Scientist: The target is Rhophilin associated tail protein 1 from Artiodactyla: MPQTDKQICIPPELPELLKQFTKAAIRSQPQDLIQWAAEYFGAMSRGEIPPVRERSERVALSNWAELTPELLKILHSRVGGRLIVHADELAQMWKVLNLPTDLFNSVMNVGRFTEEIEWLKFLALACSSLGVTIAKTLKIVCEVLSSDHDSGPPRIPFSTFQFLYTYIAEVDGEISASHVSRMLNYIEQEVIGPDGLIKVNDFTQNPRVRLE

The starting minibinder is: PTLQEILERLARMAEREAQARTPPEEERAAQRVQAALLALVPGYEETREFINAIFDREIERIRRAQ

Predicted complex (target, then binder):
Amino acid sequence: MPQTDKQICIPPELPELLKQFTKAAIRSQPQDLIQWAAEYFGAMSRGEIPPVRERSERVALSNWAELTPELLKILHSRVGGRLIVHADELAQMWKVLNLPTDLFNSVMNVGRFTEEIEWLKFLALACSSLGVTIAKTLKIVCEVLSSDHDSGPPRIPFSTFQFLYTYIAEVDGEISASHVSRMLNYIEQEVIGPDGLIKVNDFTQNPRVRLE
Amino acid sequence: PTLQEILERLARMAEREAQARTPPEEERAAQRVQAALLALVPGYEETREFINAIFDREIERIRRAQ
Repeated sequence: MPQTDKQICIPPELPELLKQFTKAAIRSQPQDLIQWAAEYFGAMSRGEIPPVRERSERVALSNWAELTPELLKILHSRVGGRLIVHADELAQMWKVLNLPTDLFNSVMNVGRFTEEIEWLKFLALACSSLGVTIAKTLKIVCEVLSSDHDSGPPRIPFSTFQFLYTYIAEVDGEISASHVSRMLNYIEQEVIGPDGLIKVNDFTQNPRVRLE
Repeated sequence: PTLQEILERLARMAEREAQARTPPEEERAAQRVQAALLALVPGYEETREFINAIFDREIERIRRAQ
């Protein structure tokens, strides 16, 4: 934060907030920048999601891409290790990748996300649109989460796997809490090593691990 | 001033410029909003470059529409 001898004390968040405003303006391509700015700052002052222009004319007229694990890896990289992502930022990233708006809205509705999104939950739900089974969904999630380091087989901390499996099973609605607990206990006690990491093969290639 | 107060002031200023302008004054309204934003970030060169980029583009658009 630059020091000013002119006695004006600028909140330290303001420069980044204004930079985000300009990025949103570039992406939204508003017809009337000043009116859009009024709406943007008004929403921010009320703690609301600022107006992000739907890029409907260009996006609606273009082919949109199907969701793939590779596109999810790009999203994960842009999230940059954050646990919470603002909904308008994630919606912008989604639109930049030309992904279908209907799918985004479906994930938002299923997860009951509002203004702030738990990234791991969003990712799990998006991956469940790609995986036929819970095991395949978790395989894809592990591969995405492991994409920010480049060595060894895909692996994540067991606590993260436990969170994801429990969440996916709850959303699924057909797997009892006792089954989930029993499988998690088995994996923790008998399957993973002392490093506390679970690898994809640990739950895809072990016939004693039945996630459903 | 708090972040909340600054945001409220920016919202009111931008709304006033948007509502009160006439077509001949559109360029000046954009310049006044640009100046107000730049005054809040002296010494933040990257942020200032982004502000200038979007407002220079808007001013060019206004000039071409005349």

All structures and binding effects here are predicted by computation, not measured.

The first step is D56N, in the binder's third helix. What happens?

Colleague: It is computed to be strongly favorable and becomes the incumbent. Neither side chain keeps a contact with the target, and binder T47 stops packing against target P15, so the contacts don't explain the gain. Removing a negative charge may help indirectly.

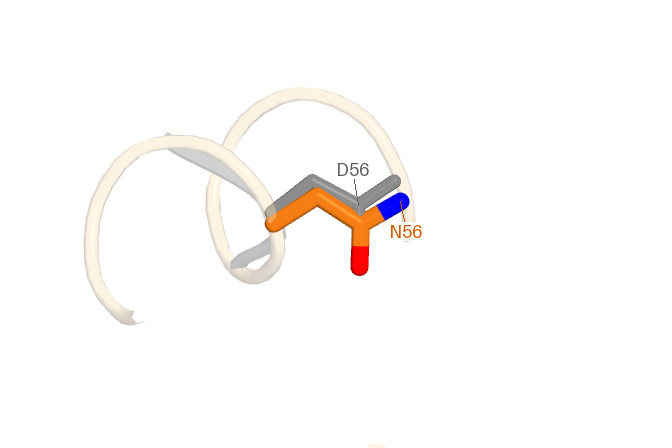
D56N, with the old side chain gray and the new orange; target residues, blue in other close-ups, are too distant to appear. Throughout, dashed lines are the polar contacts of just the one model drawn; some don't hold up in repeat predictions, and the text doesn't count them.

Scientist: What about adding L10V/A30V, in the first and second helices?

Colleague: That pair is computed to be strongly unfavorable. Binder L10 rested against target F41 and binder A30 grazed target I34, but the variant has no reliable placement. Valine shortens one side chain, enlarges the other and suits helices less well, so either change could be responsible.

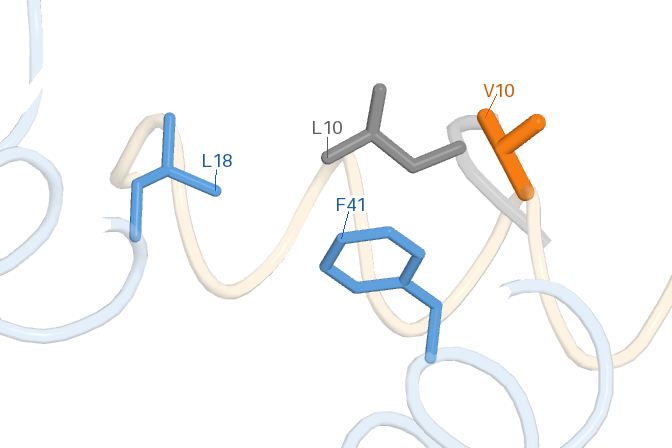
L10V overlaid on the earlier pose, beside target L18 and F41.

Scientist: And A11P, in the first helix?

Colleague: It is computed to be very unfavorable. Proline keeps alanine's contact with target F41 and adds G42, but the binder shifts and its L7 loses target L17. The site may be cramped, and proline probably distorts the helix too.

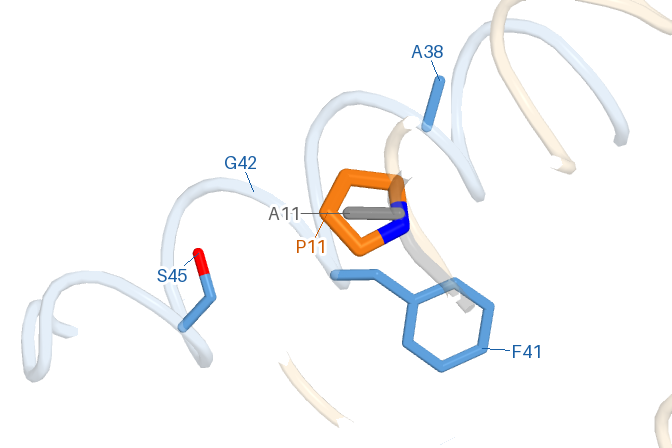
A11P with target A38, F41, G42 and S45.

Scientist: How does A11K compare with the incumbent?

Colleague: Lysine is also computed to be strongly unfavorable. It touches target F41 and G42 and brings its positive charge near target R46. Crowding and repulsion plausibly outweigh a new hydrogen bond between binder E8 and target S45.

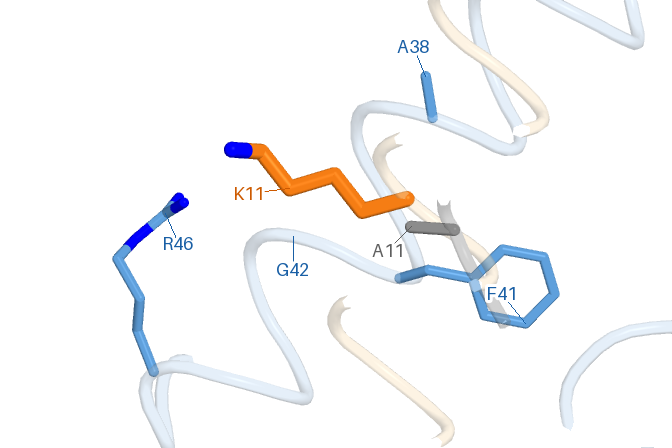
A11K with target F41, G42 and R46.

Scientist: What does V41Y do, in the loop after the second helix?

Colleague: Its computed effect is highly unfavorable. Valine touched target P15, and tyrosine reaches L18 as well. However, binder L37, L40 and E46 lose their packing against target L18, L14 and K19, respectively. The large ring seems to gain its contact at its neighbors' expense.

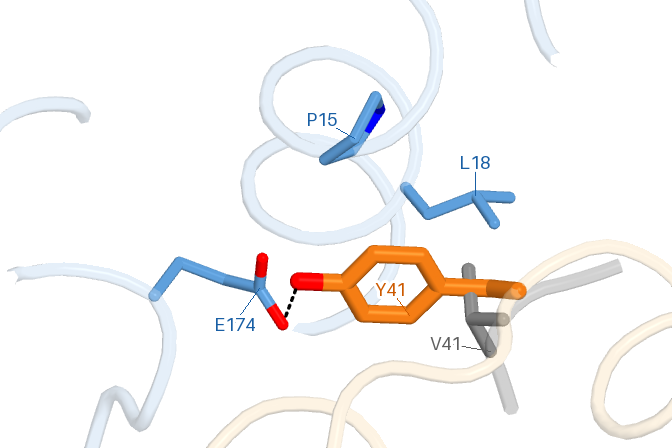
V41Y with target P15, L18 and E174.

Scientist: Take I6F/I51T, in the first and third helices.

Colleague: Together they are computed to be strongly unfavorable, with no dependable binding arrangement. Binder I6 lay against target P11 and L14, and binder I51 against target T22. The ring might crowd the first site, or threonine might weaken nonpolar packing at the second.

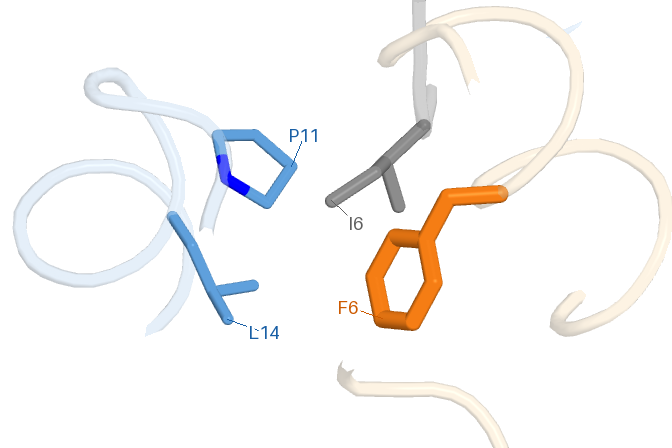
I6F with target P11 and L14.

Scientist: Back in the first helix, what about A11V?

Colleague: Valine is computed to be unfavorable by a wide margin. Alanine sat against target F41, whereas this variant cannot be placed with confidence. With three different replacements faring badly, I infer that the position needs a small, helix-friendly residue.

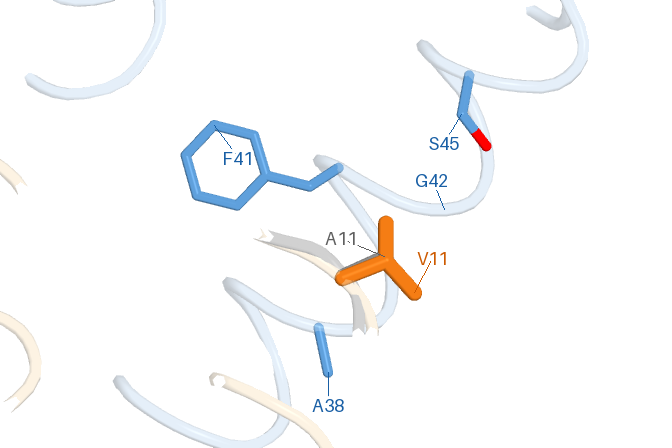
A11V overlaid on the earlier pose, near target A38, F41 and G42.

Scientist: How does E8D/A53R fare, in the first and third helices?

Colleague: It is computed to be favorable, and both changes join D56N in the incumbent. Binder E8 only brushed target S45, while the shorter aspartate hydrogen-bonds to it. Binder A53 had no lasting contact, and arginine just reaches target I26. Meanwhile, binder L7 loses target S45 and binder L37 loses target L18. The hydrogen bond may help, but neither change is tested alone.

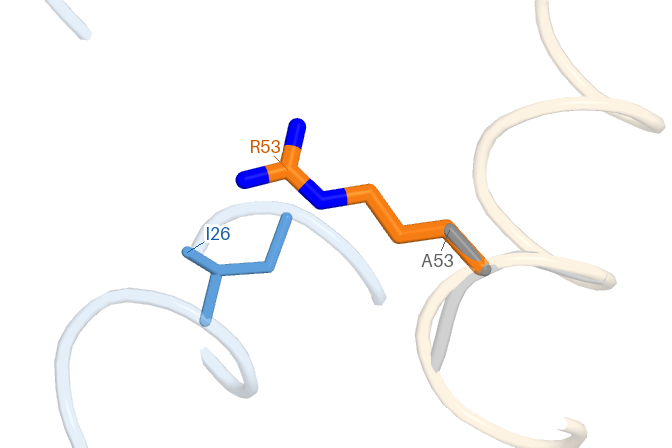
A53R with target I26.

Scientist: On that background, what does L40P do in the second helix?

Colleague: The computed result is strongly unfavorable. Leucine covered target L14 and L18, and with proline no convincing complex emerges. Losing that hydrophobic cover probably matters, perhaps alongside strain in the helix.

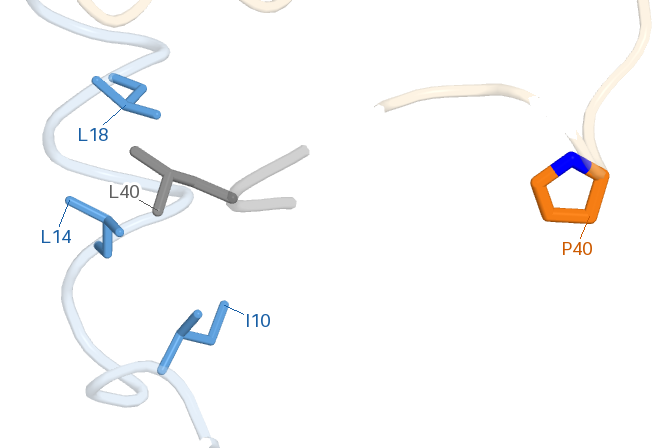
L40P overlaid on the earlier pose, with target I10, L14 and L18.

Scientist: And A14I, in the first helix?

Colleague: It is computed to be about neutral, so the incumbent stays. Alanine touches target A38, while isoleucine spans A37, A38 and F41, and binder L7 also gains target F41. There appears to be room here, but filling it brings no clear predicted benefit.

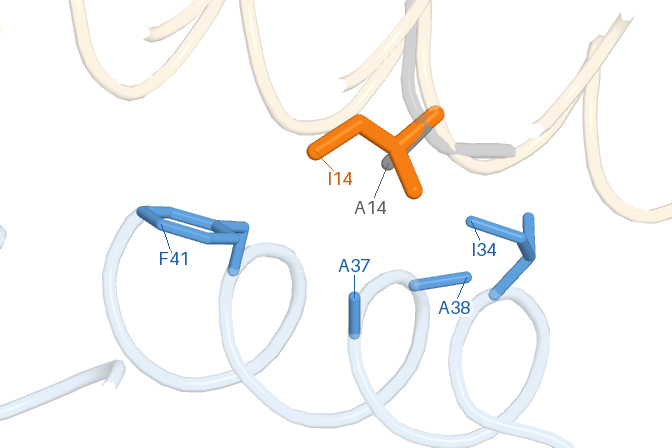
A14I with target I34, A37, A38 and F41.

Scientist: What about A18F/F50T, in the first and third helices?

Colleague: That combination is computed to be very unfavorable, and the binder's position becomes uncertain. Binder A18 fitted against target I34 and Q35, where a ring may be too large. Binder F50 stretched across target K19, T22, K23 and I26, a surface threonine could hardly cover. The two effects can't be separated.

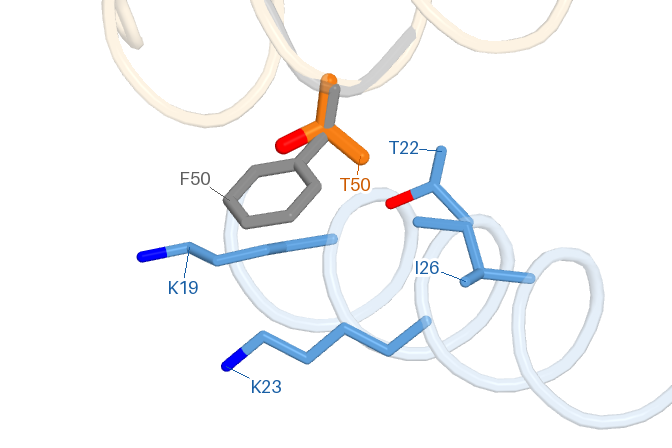
F50T overlaid on the earlier pose, with target K19, T22, K23 and I26.

Scientist: How about E17W, in the first helix?

Colleague: Tryptophan is computed to be strongly unfavorable. The glutamate only skimmed target I34, yet the variant has no trustworthy pose. So light a contact explains little, though a bulky ring might obstruct the fit nearby.

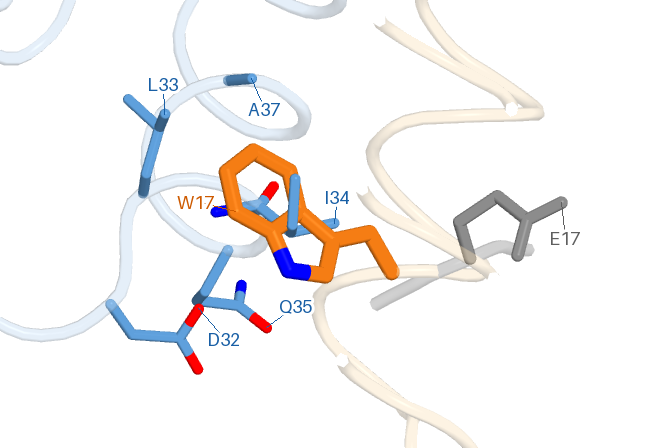
E17W overlaid on the earlier pose, near target D32, I34 and Q35.

Scientist: What comes of L40E/F50H, in the second and third helices?

Colleague: A large unfavorable effect is computed, with no settled placement. Glutamate would put a charge where leucine met the nonpolar target L14 and L18. Histidine offers a smaller, more polar ring to target K19, T22, K23 and I26. Either could undermine the packing.

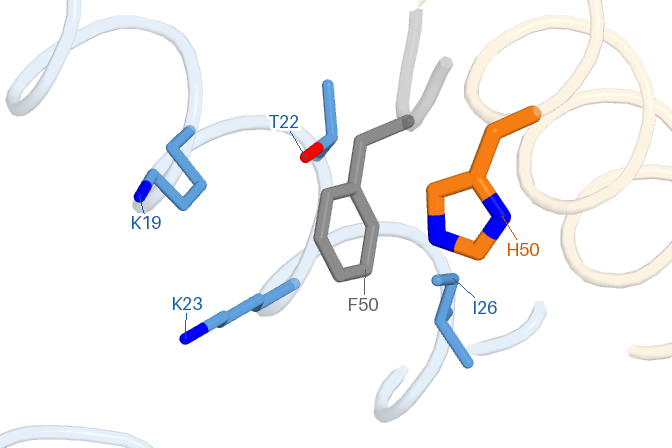
F50H overlaid on the earlier pose, with target K19, T22, K23 and I26.

Scientist: And L40S by itself?

Colleague: It too is computed to be strongly unfavorable, again without a reliable complex. Serine is small and polar, a poor substitute against target L14 and L18. Like proline and glutamate, it removes leucine's long hydrophobic side chain, which suggests that this is what the site needs.

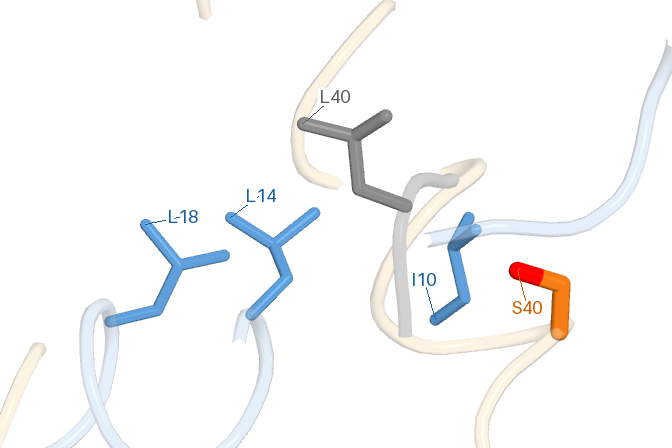
L40S overlaid on the earlier pose, with target I10, L14 and L18.

Scientist: What about L10F/V41L, in the first helix and the loop after the second?

Colleague: This step is computed to be unfavorable, though less severely. Binder position 10 keeps target F41, binder position 41 keeps target P15, and both now reach target L18. The two larger side chains may compete for space, but the contacts alone don't explain the decline.

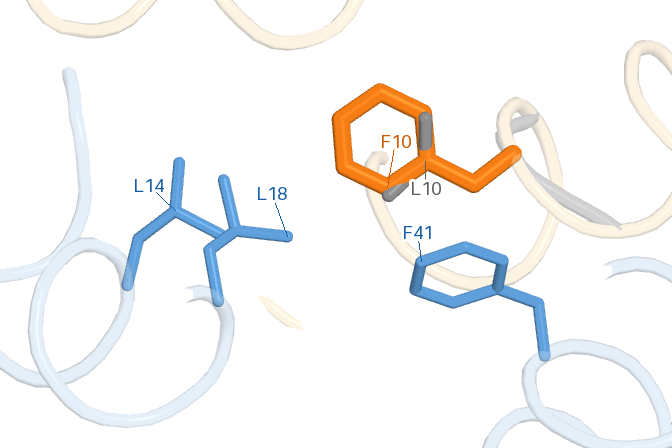
L10F with target L14, L18 and F41.

Scientist: How does L7M/F55L do, in the first and third helices?

Colleague: It is computed to be highly unfavorable, leaving the pose unresolved. Binder L7 met target L17 and M44, and binder F55 met target L33 and I34. Both replacements remain hydrophobic, so shape probably matters at one site or both.

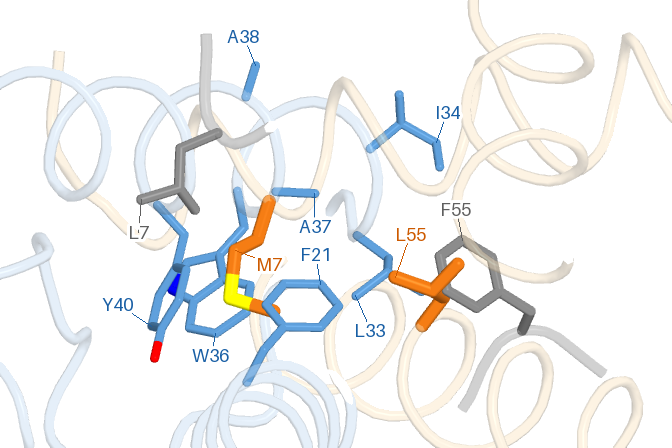
L7M/F55L overlaid on the earlier pose, with target residues including F21, L33 and I34.

Scientist: And L7F?

Colleague: Its computed effect is roughly neutral, and it isn't carried forward. Phenylalanine keeps target L17 and M44 and adds L14, F41 and S45. However, binder D8 loses its hydrogen bond to target S45, and binder A30 loses target I34. Binder E58 also leaves the like-charged target D32. Gains and losses may cancel.

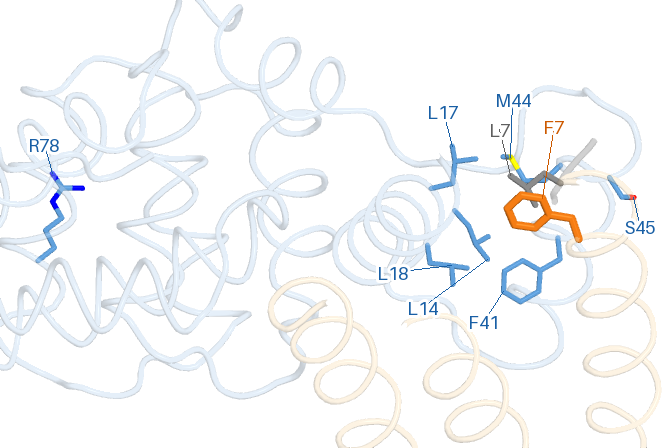
L7F with target L14, L17, F41, M44 and S45.

Scientist: Which design ranks highest overall?

Colleague: The one carrying E8D/A53R/D56N, computed to be strongly favorable relative to the start, with a confidently predicted interface: PTLQEILDRLARMAEREAQARTPPEEERAAQRVQAALLALVPGYEETREFINRIFNREIERIRRAQ

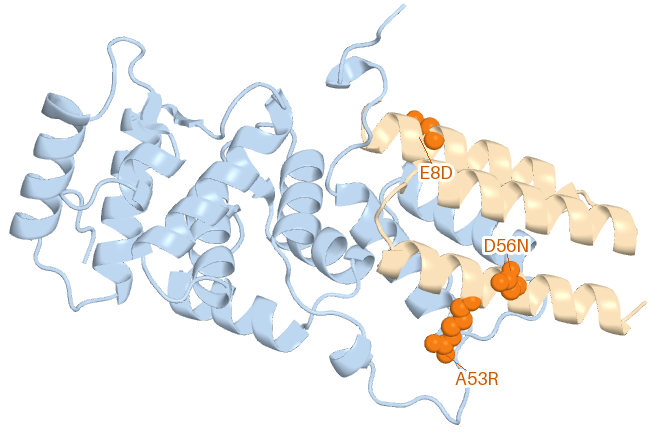
The final complex, with the target pale blue, the binder pale orange and the side chains changed by E8D/A53R/D56N as orange spheres.

Scientist: So what does this target want from a binder?

Colleague: The predictions favor a closely fitted hydrophobic face. Binder L40 covers target L14 and L18, and binder L10 and L37 meet target F41, beside a small alanine at binder position 11. Binder position 7 accepts leucine or phenylalanine against target L17 and M44, and binder position 14 accepts alanine or isoleucine. Binder I6 against target P11 and L14, and the aromatic binder F50 and F55 along target K19 to I34, look worth keeping, although they, like binder L10, are changed only in pairs.

Among polar residues, the predictions favor binder N56, and D8 together with R53. The modelled interface also retains a salt bridge from binder E46 to target K19, and hydrogen bonds from binder Q4, T47 and E58 to the target backbone. The predictions disfavor proline at the helical sites tried, polar residues at binder position 40, anything larger at 11, and bulky rings at 17 or 41. Extra contacts alone don't ensure better predicted binding.